Side chains at the interface of a minibinder and an archaeal methyltransferase

Our starting design was a helical minibinder of 67 residues, set against a SAM-dependent methyltransferase from Archaea. Every structure and binding outcome here came from prediction, and nothing was measured.

The target sequence: MSGDDPTRIRSLAVTAEDLLAALEANARRDAGAVLRVTPPFSGRMRARLHLAGAEGGYDATPRPLHVAPERFLTEDAPAFPSVDETEDDLRSAPDETYTPERHRERHEQRVDAWRSAVREHVREETTVETPAGEVAVTVSLLG

The starting design: NFSFEEFFGGNEEIMTEEQFEMAMYFYLKAYIKFLKKQMGDTKAFKELKKEIKEDMKEYKKEILARR

The binder lay across a group of arginines on the target's strands. From its second helix, E17 formed salt bridges with target R44 and R46, and E21 with R46. From its third helix, E54 and D55 paired with target R36, and E62 with target R46 and R48. Alongside these charges, binder F20 rested against target R44, while binder Y27, L28 and Y31 gathered around P40 in a target loop. This design was our first baseline.

We begin with L48Y, in the binder's third helix. With this mutation, binding was expected to fall far below the baseline. The leucine had only grazed target P39, T61 and P62, and with tyrosine the binder could not be placed reliably. A rigid aromatic ring may have been hard to accommodate among those loop residues.

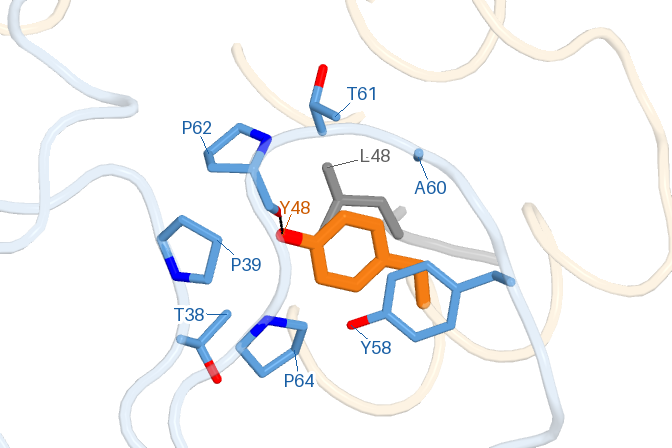
L48Y, with the old side chain in gray, the new one in orange, and target residues including P39, T61 and P62 in blue. Throughout, dashed lines are the polar contacts of just the one model drawn; some don't hold up in repeat predictions, and the text doesn't count them.

Next came Y31F, in the second helix, whose predicted affinity stayed about level with the baseline. Phenylalanine lay against target P40 as tyrosine had, which suggests that the ring made this contact and the hydroxyl added little. Elsewhere, binder F2 lost its backbone hydrogen bond to target S2. The baseline kept its tyrosine.

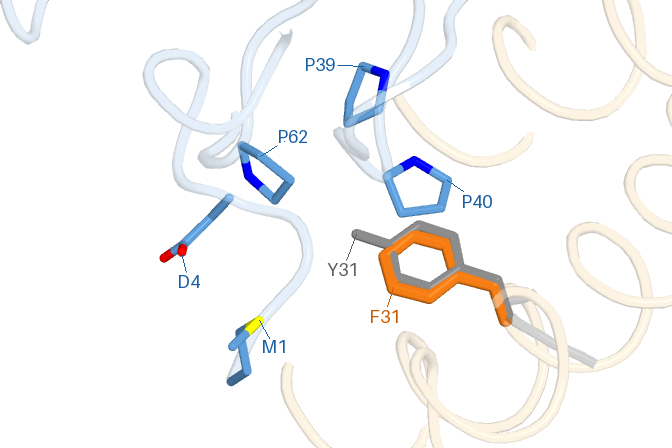
Y31F beside target M1, D4, P39, P40 and P62.

Following F20D, in the same helix, modelled binding was sharply reduced. The phenylalanine had covered target R44, and the mutant had no dependable bound arrangement. You might expect aspartate to suit an arginine, but arginine also offers a flat group and a long stem to pack against. A short acid probably could not replace the ring's broad contact.

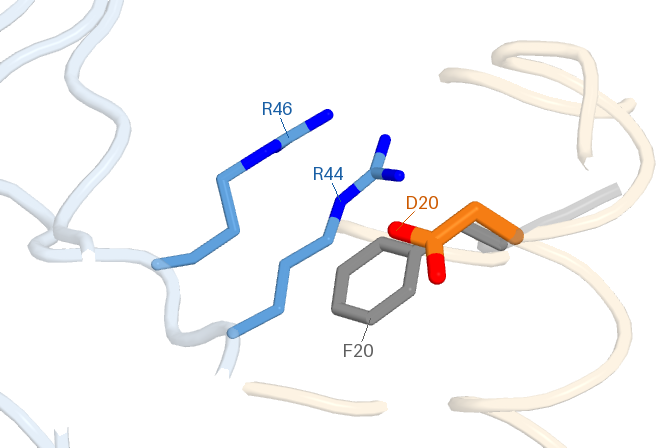
F20D laid onto the baseline's pose, with target R44 and R46.

Carrying E62R, in the third helix, the binder was predicted to bind far worse than the baseline. Glutamate had bridged target R46 and R48, and with arginine no convincing complex emerged. The likely reason is that two attractions gave way to repulsion between positive charges.

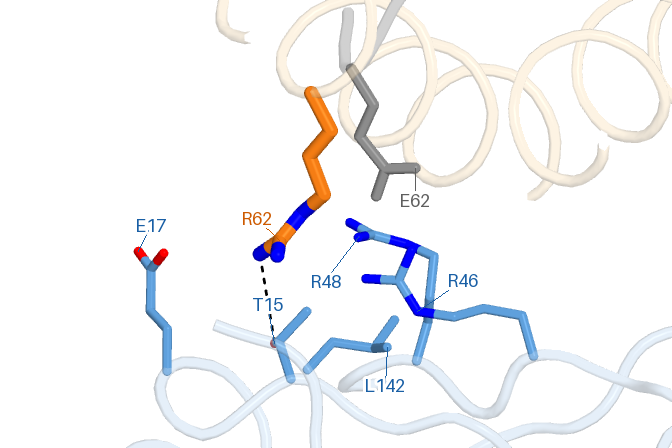
E62R among target T15, E17, R46, R48 and L142.

With D55L, two turns back along that helix, binding was expected to decrease. The aspartate had made a salt bridge to target R36 and a hydrogen bond to target T38. A leucine side chain can make neither, which may explain why this mutant's placement was uncertain.

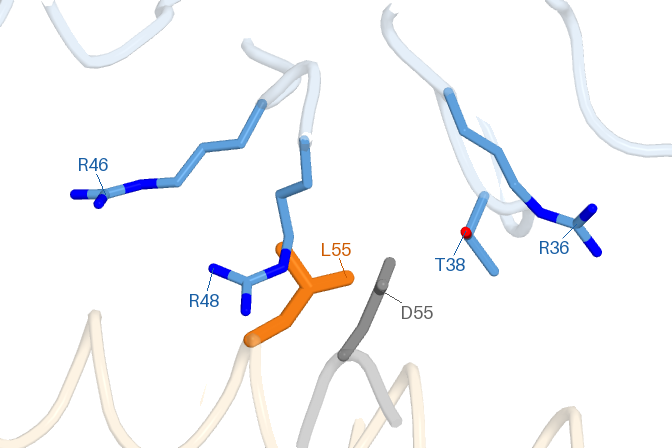
D55L with target R36, T38, R46 and R48.

The E62A mutant's computed affinity sank far below the baseline. Alanine could not keep the salt bridges to target R46 and R48, and no trustworthy pose was found. Since alanine brings neither positive charge nor bulk, losing the glutamate seemed to be damaging in itself.

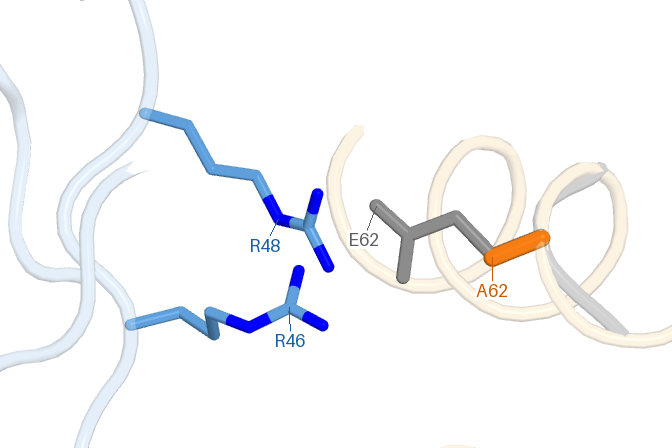
E62A superimposed on the baseline's pose, beside target R46 and R48.

After F2D, in the binder's opening loop, predicted binding was greatly reduced. F2 had bonded to target S2 through its backbone, and the mutant could not be positioned with confidence. The contacts do not explain this, since aspartate has the same backbone and Y31F had lost that bond at no evident cost.

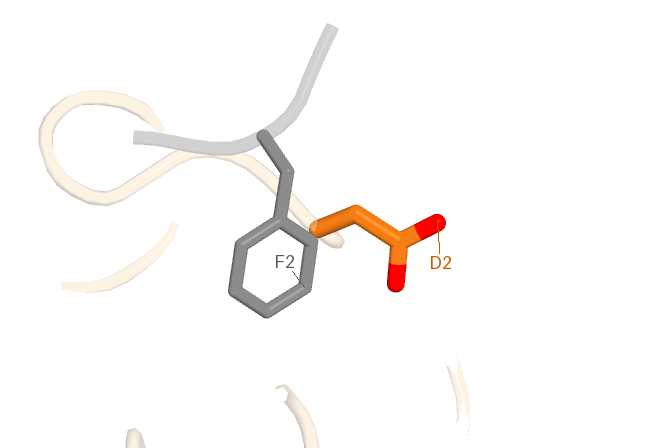
F2D laid onto the baseline's pose, with no target residue near enough to draw.

With I52Y in its third helix, the binder was modelled as binding much worse than the baseline. Isoleucine had only brushed target T38 and P39, and tyrosine left the complex ill defined. Perhaps the ring was too large, since a light contact need not mean there is room to spare.

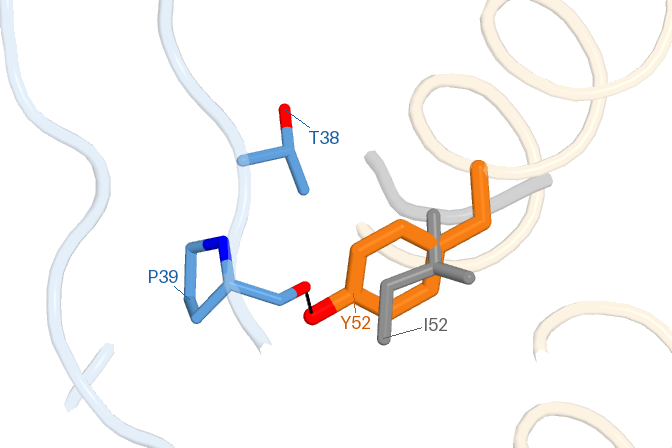
I52Y next to target T38 and P39.

Once E13D was made, in the loop before the binder's second helix, binding was expected to increase. Glutamate had skimmed target R10 and R44, whereas aspartate, with the same charge and one carbon fewer, skimmed only R44. Farther away, binder L48 gained packing against target A60. The binder also lost the F2 bond to target S2, the E51 packing against target R36 and the D55 bond to target T38. These shifts offer no clear reason for the gain. E13D was carried forward into the baseline.

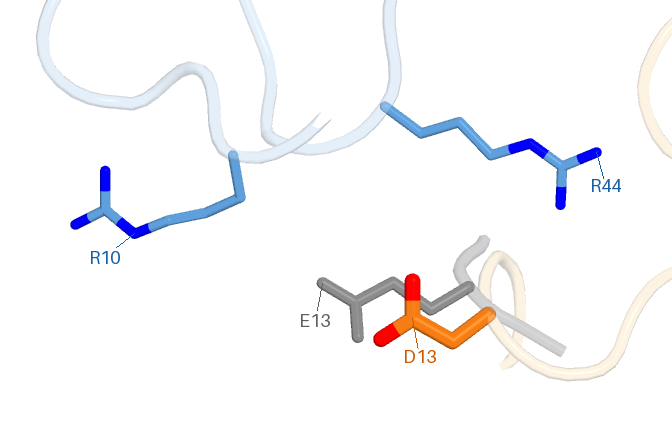
E13D with target R10 and R44.

Next door, E12Y took the predicted affinity far below this new baseline. E12 had held target R44 through a backbone hydrogen bond, and the tyrosine mutant had no reliable placement. Losing a negative charge near the arginine, or disturbing the loop that presented the bond, could have been responsible.

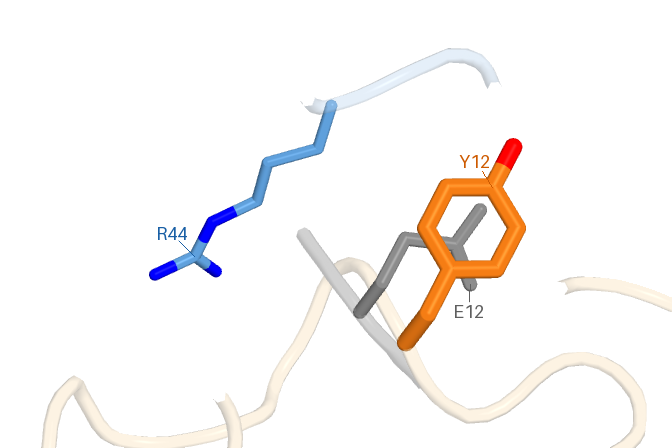
E12Y beside target R44.

Following E62S, computed binding was heavily reduced. Where glutamate had paired with target R46 and R48, serine gave no credible complex. Serine is polar, but it is short and uncharged, so polarity alone was apparently not enough.

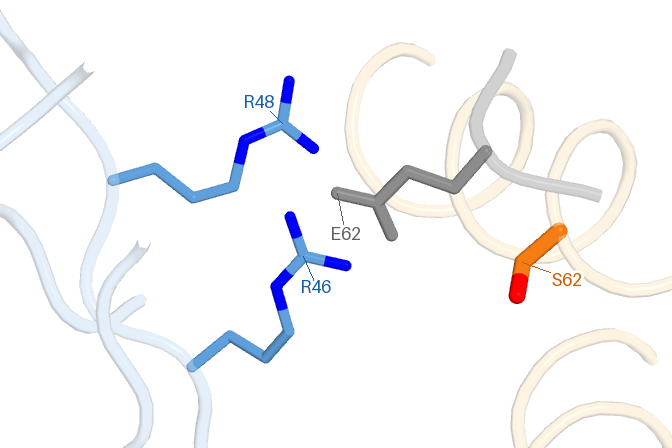
E62S with target R46 and R48.

Carrying E51D, in the third helix, the binder was predicted to bind better than the baseline. By this stage E51 had a salt bridge to target R36 and lay against target Y58. Aspartate kept the bridge, added a backbone hydrogen bond to R36, and packed against target R36 and P64. Nearby, binder D55 switched its salt bridge from target R48 to R36 and regained its bond to target T38. The shorter acid may have let this part of the helix fit more closely. E51D joined E13D in the baseline.

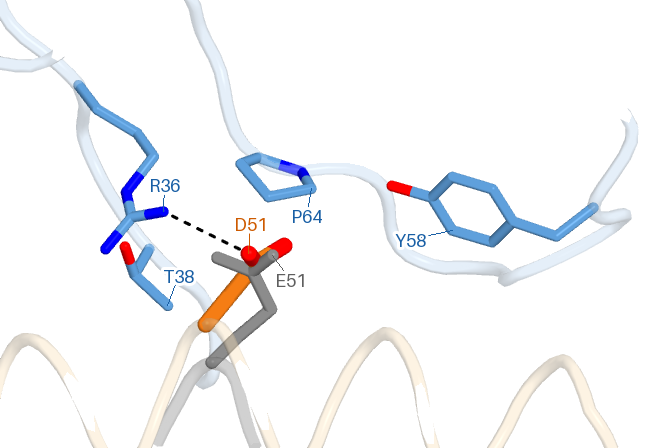
E51D among target R36, T38, Y58 and P64.

With D55G, binding was expected to drop steeply from that baseline. The aspartate had bridged target R36, bonded to T38 and leaned on R48, and without it the bound position was unresolved. Glycine can also loosen a helix, though the loss of polar contacts is the explanation that would fit both it and leucine.

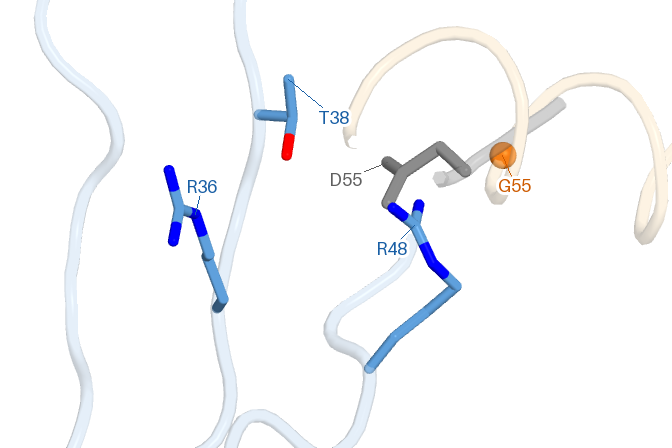
D55G with target R36, T38 and R48.

The E62K mutant's modelled affinity fell far below the baseline. The salt bridges to target R46 and R48 were no longer possible, and there was no secure pose. Like arginine, lysine presumably put a positive charge where the target already had two.

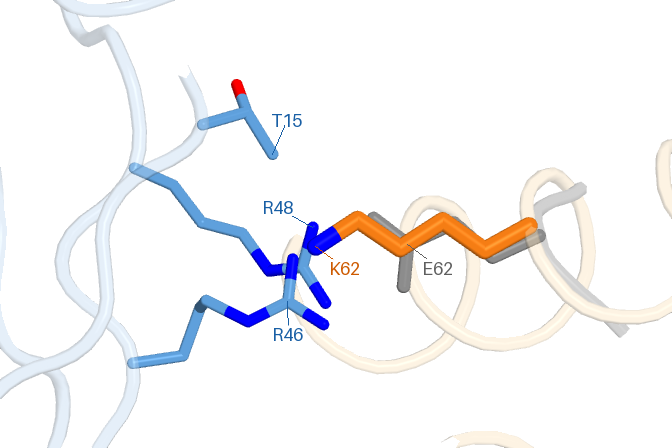
E62K overlaid on the baseline's pose, with target T15, R46 and R48.

Following L48R, predicted binding was enhanced. In the baseline, the binder's leucine had rested on target P62. The arginine instead lay along target P39 and A60 and made a hydrogen bond to the backbone of T61. Further bonds to the target's backbone appeared, from binder E47 to D59 and A60, and from binder E5 to G43. In exchange, binder F4 lost its packing against target S42, and binder D51 lost its packing and backbone bond with target R36.

Recall that tyrosine had fared poorly here, although on an earlier baseline. Both side chains are large, but arginine is flexible, and it plausibly could follow the loop and donate a bond to a backbone carbonyl where a stiff ring could not. L48R was carried forward.

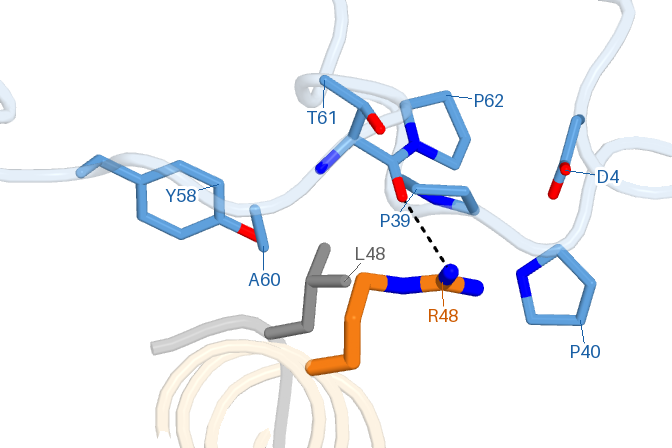
L48R among target residues including P39, A60, T61 and P62.

Bearing E62H, the binder was expected to bind worse than the baseline. Histidine made only glancing contact with target R46, in place of salt bridges to target R46 and R48. Binder K43 gained packing with target D59, and binder D51 moved its packing from target Y58 to T38. Binder M15 lost its backbone bond to target R44, and binder E17 its contact with target L142. The missing negative charge was again the likeliest cause, and the glutamate stayed.

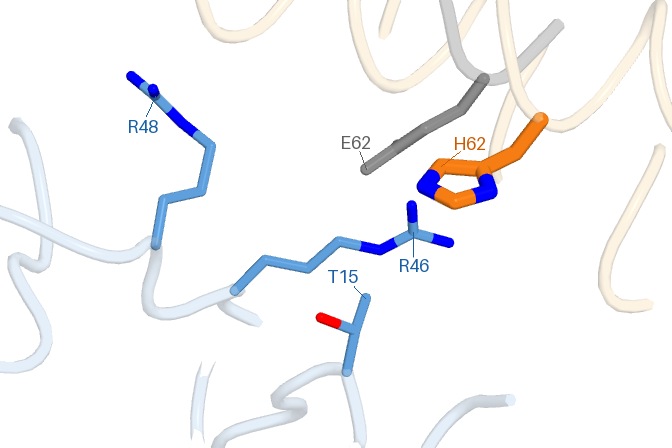
E62H beside target T15, R46 and R48.

The best design of the series therefore carried E13D, E51D and L48R. It was predicted to bind far better than the start, and its interface was modelled with confidence.

Its sequence: NFSFEEFFGGNEDIMTEEQFEMAMYFYLKAYIKFLKKQMGDTKAFKERKKDIKEDMKEYKKEILARR

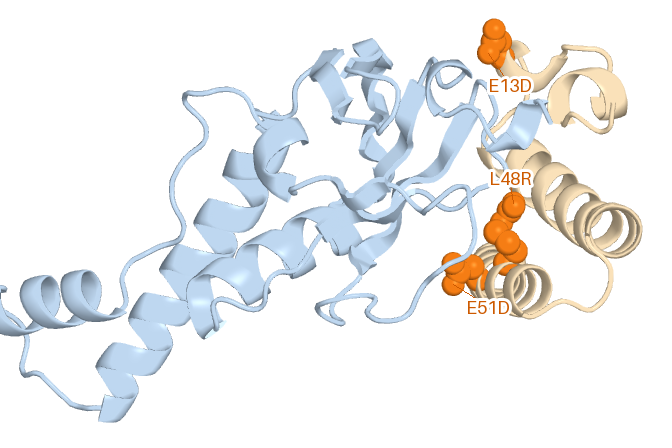
The whole final complex, with the target in pale blue, the binder in pale orange, and the side chains from E13D, E51D and L48R as orange spheres.

So what does this target want from a binder? The predictions favored acids facing its arginines: binder E5 at target R8, E17 and E21 around target R44 and R46, D51 at target R36, and D55 within reach of target R36 or R48. The clearest case was binder E62, bridging target R46 and R48, where all five replacements lowered predicted binding. Length counted too, with aspartate preferred to glutamate at binder positions 13 and 51.

Around those charges, the predictions favored a ring at binder position 20 against target R44, which the backbones of binder E12 and M15 also held. They accepted either tyrosine or phenylalanine at position 31 against target P40, and preferred a long, flexible hydrogen-bond donor, arginine, at binder position 48 beside target T61. On the binder, they argued against removing the acids at 55 and 62, introducing tyrosine at 12, 48 or 52, and exchanging the phenylalanines at 2 and 20 for aspartate.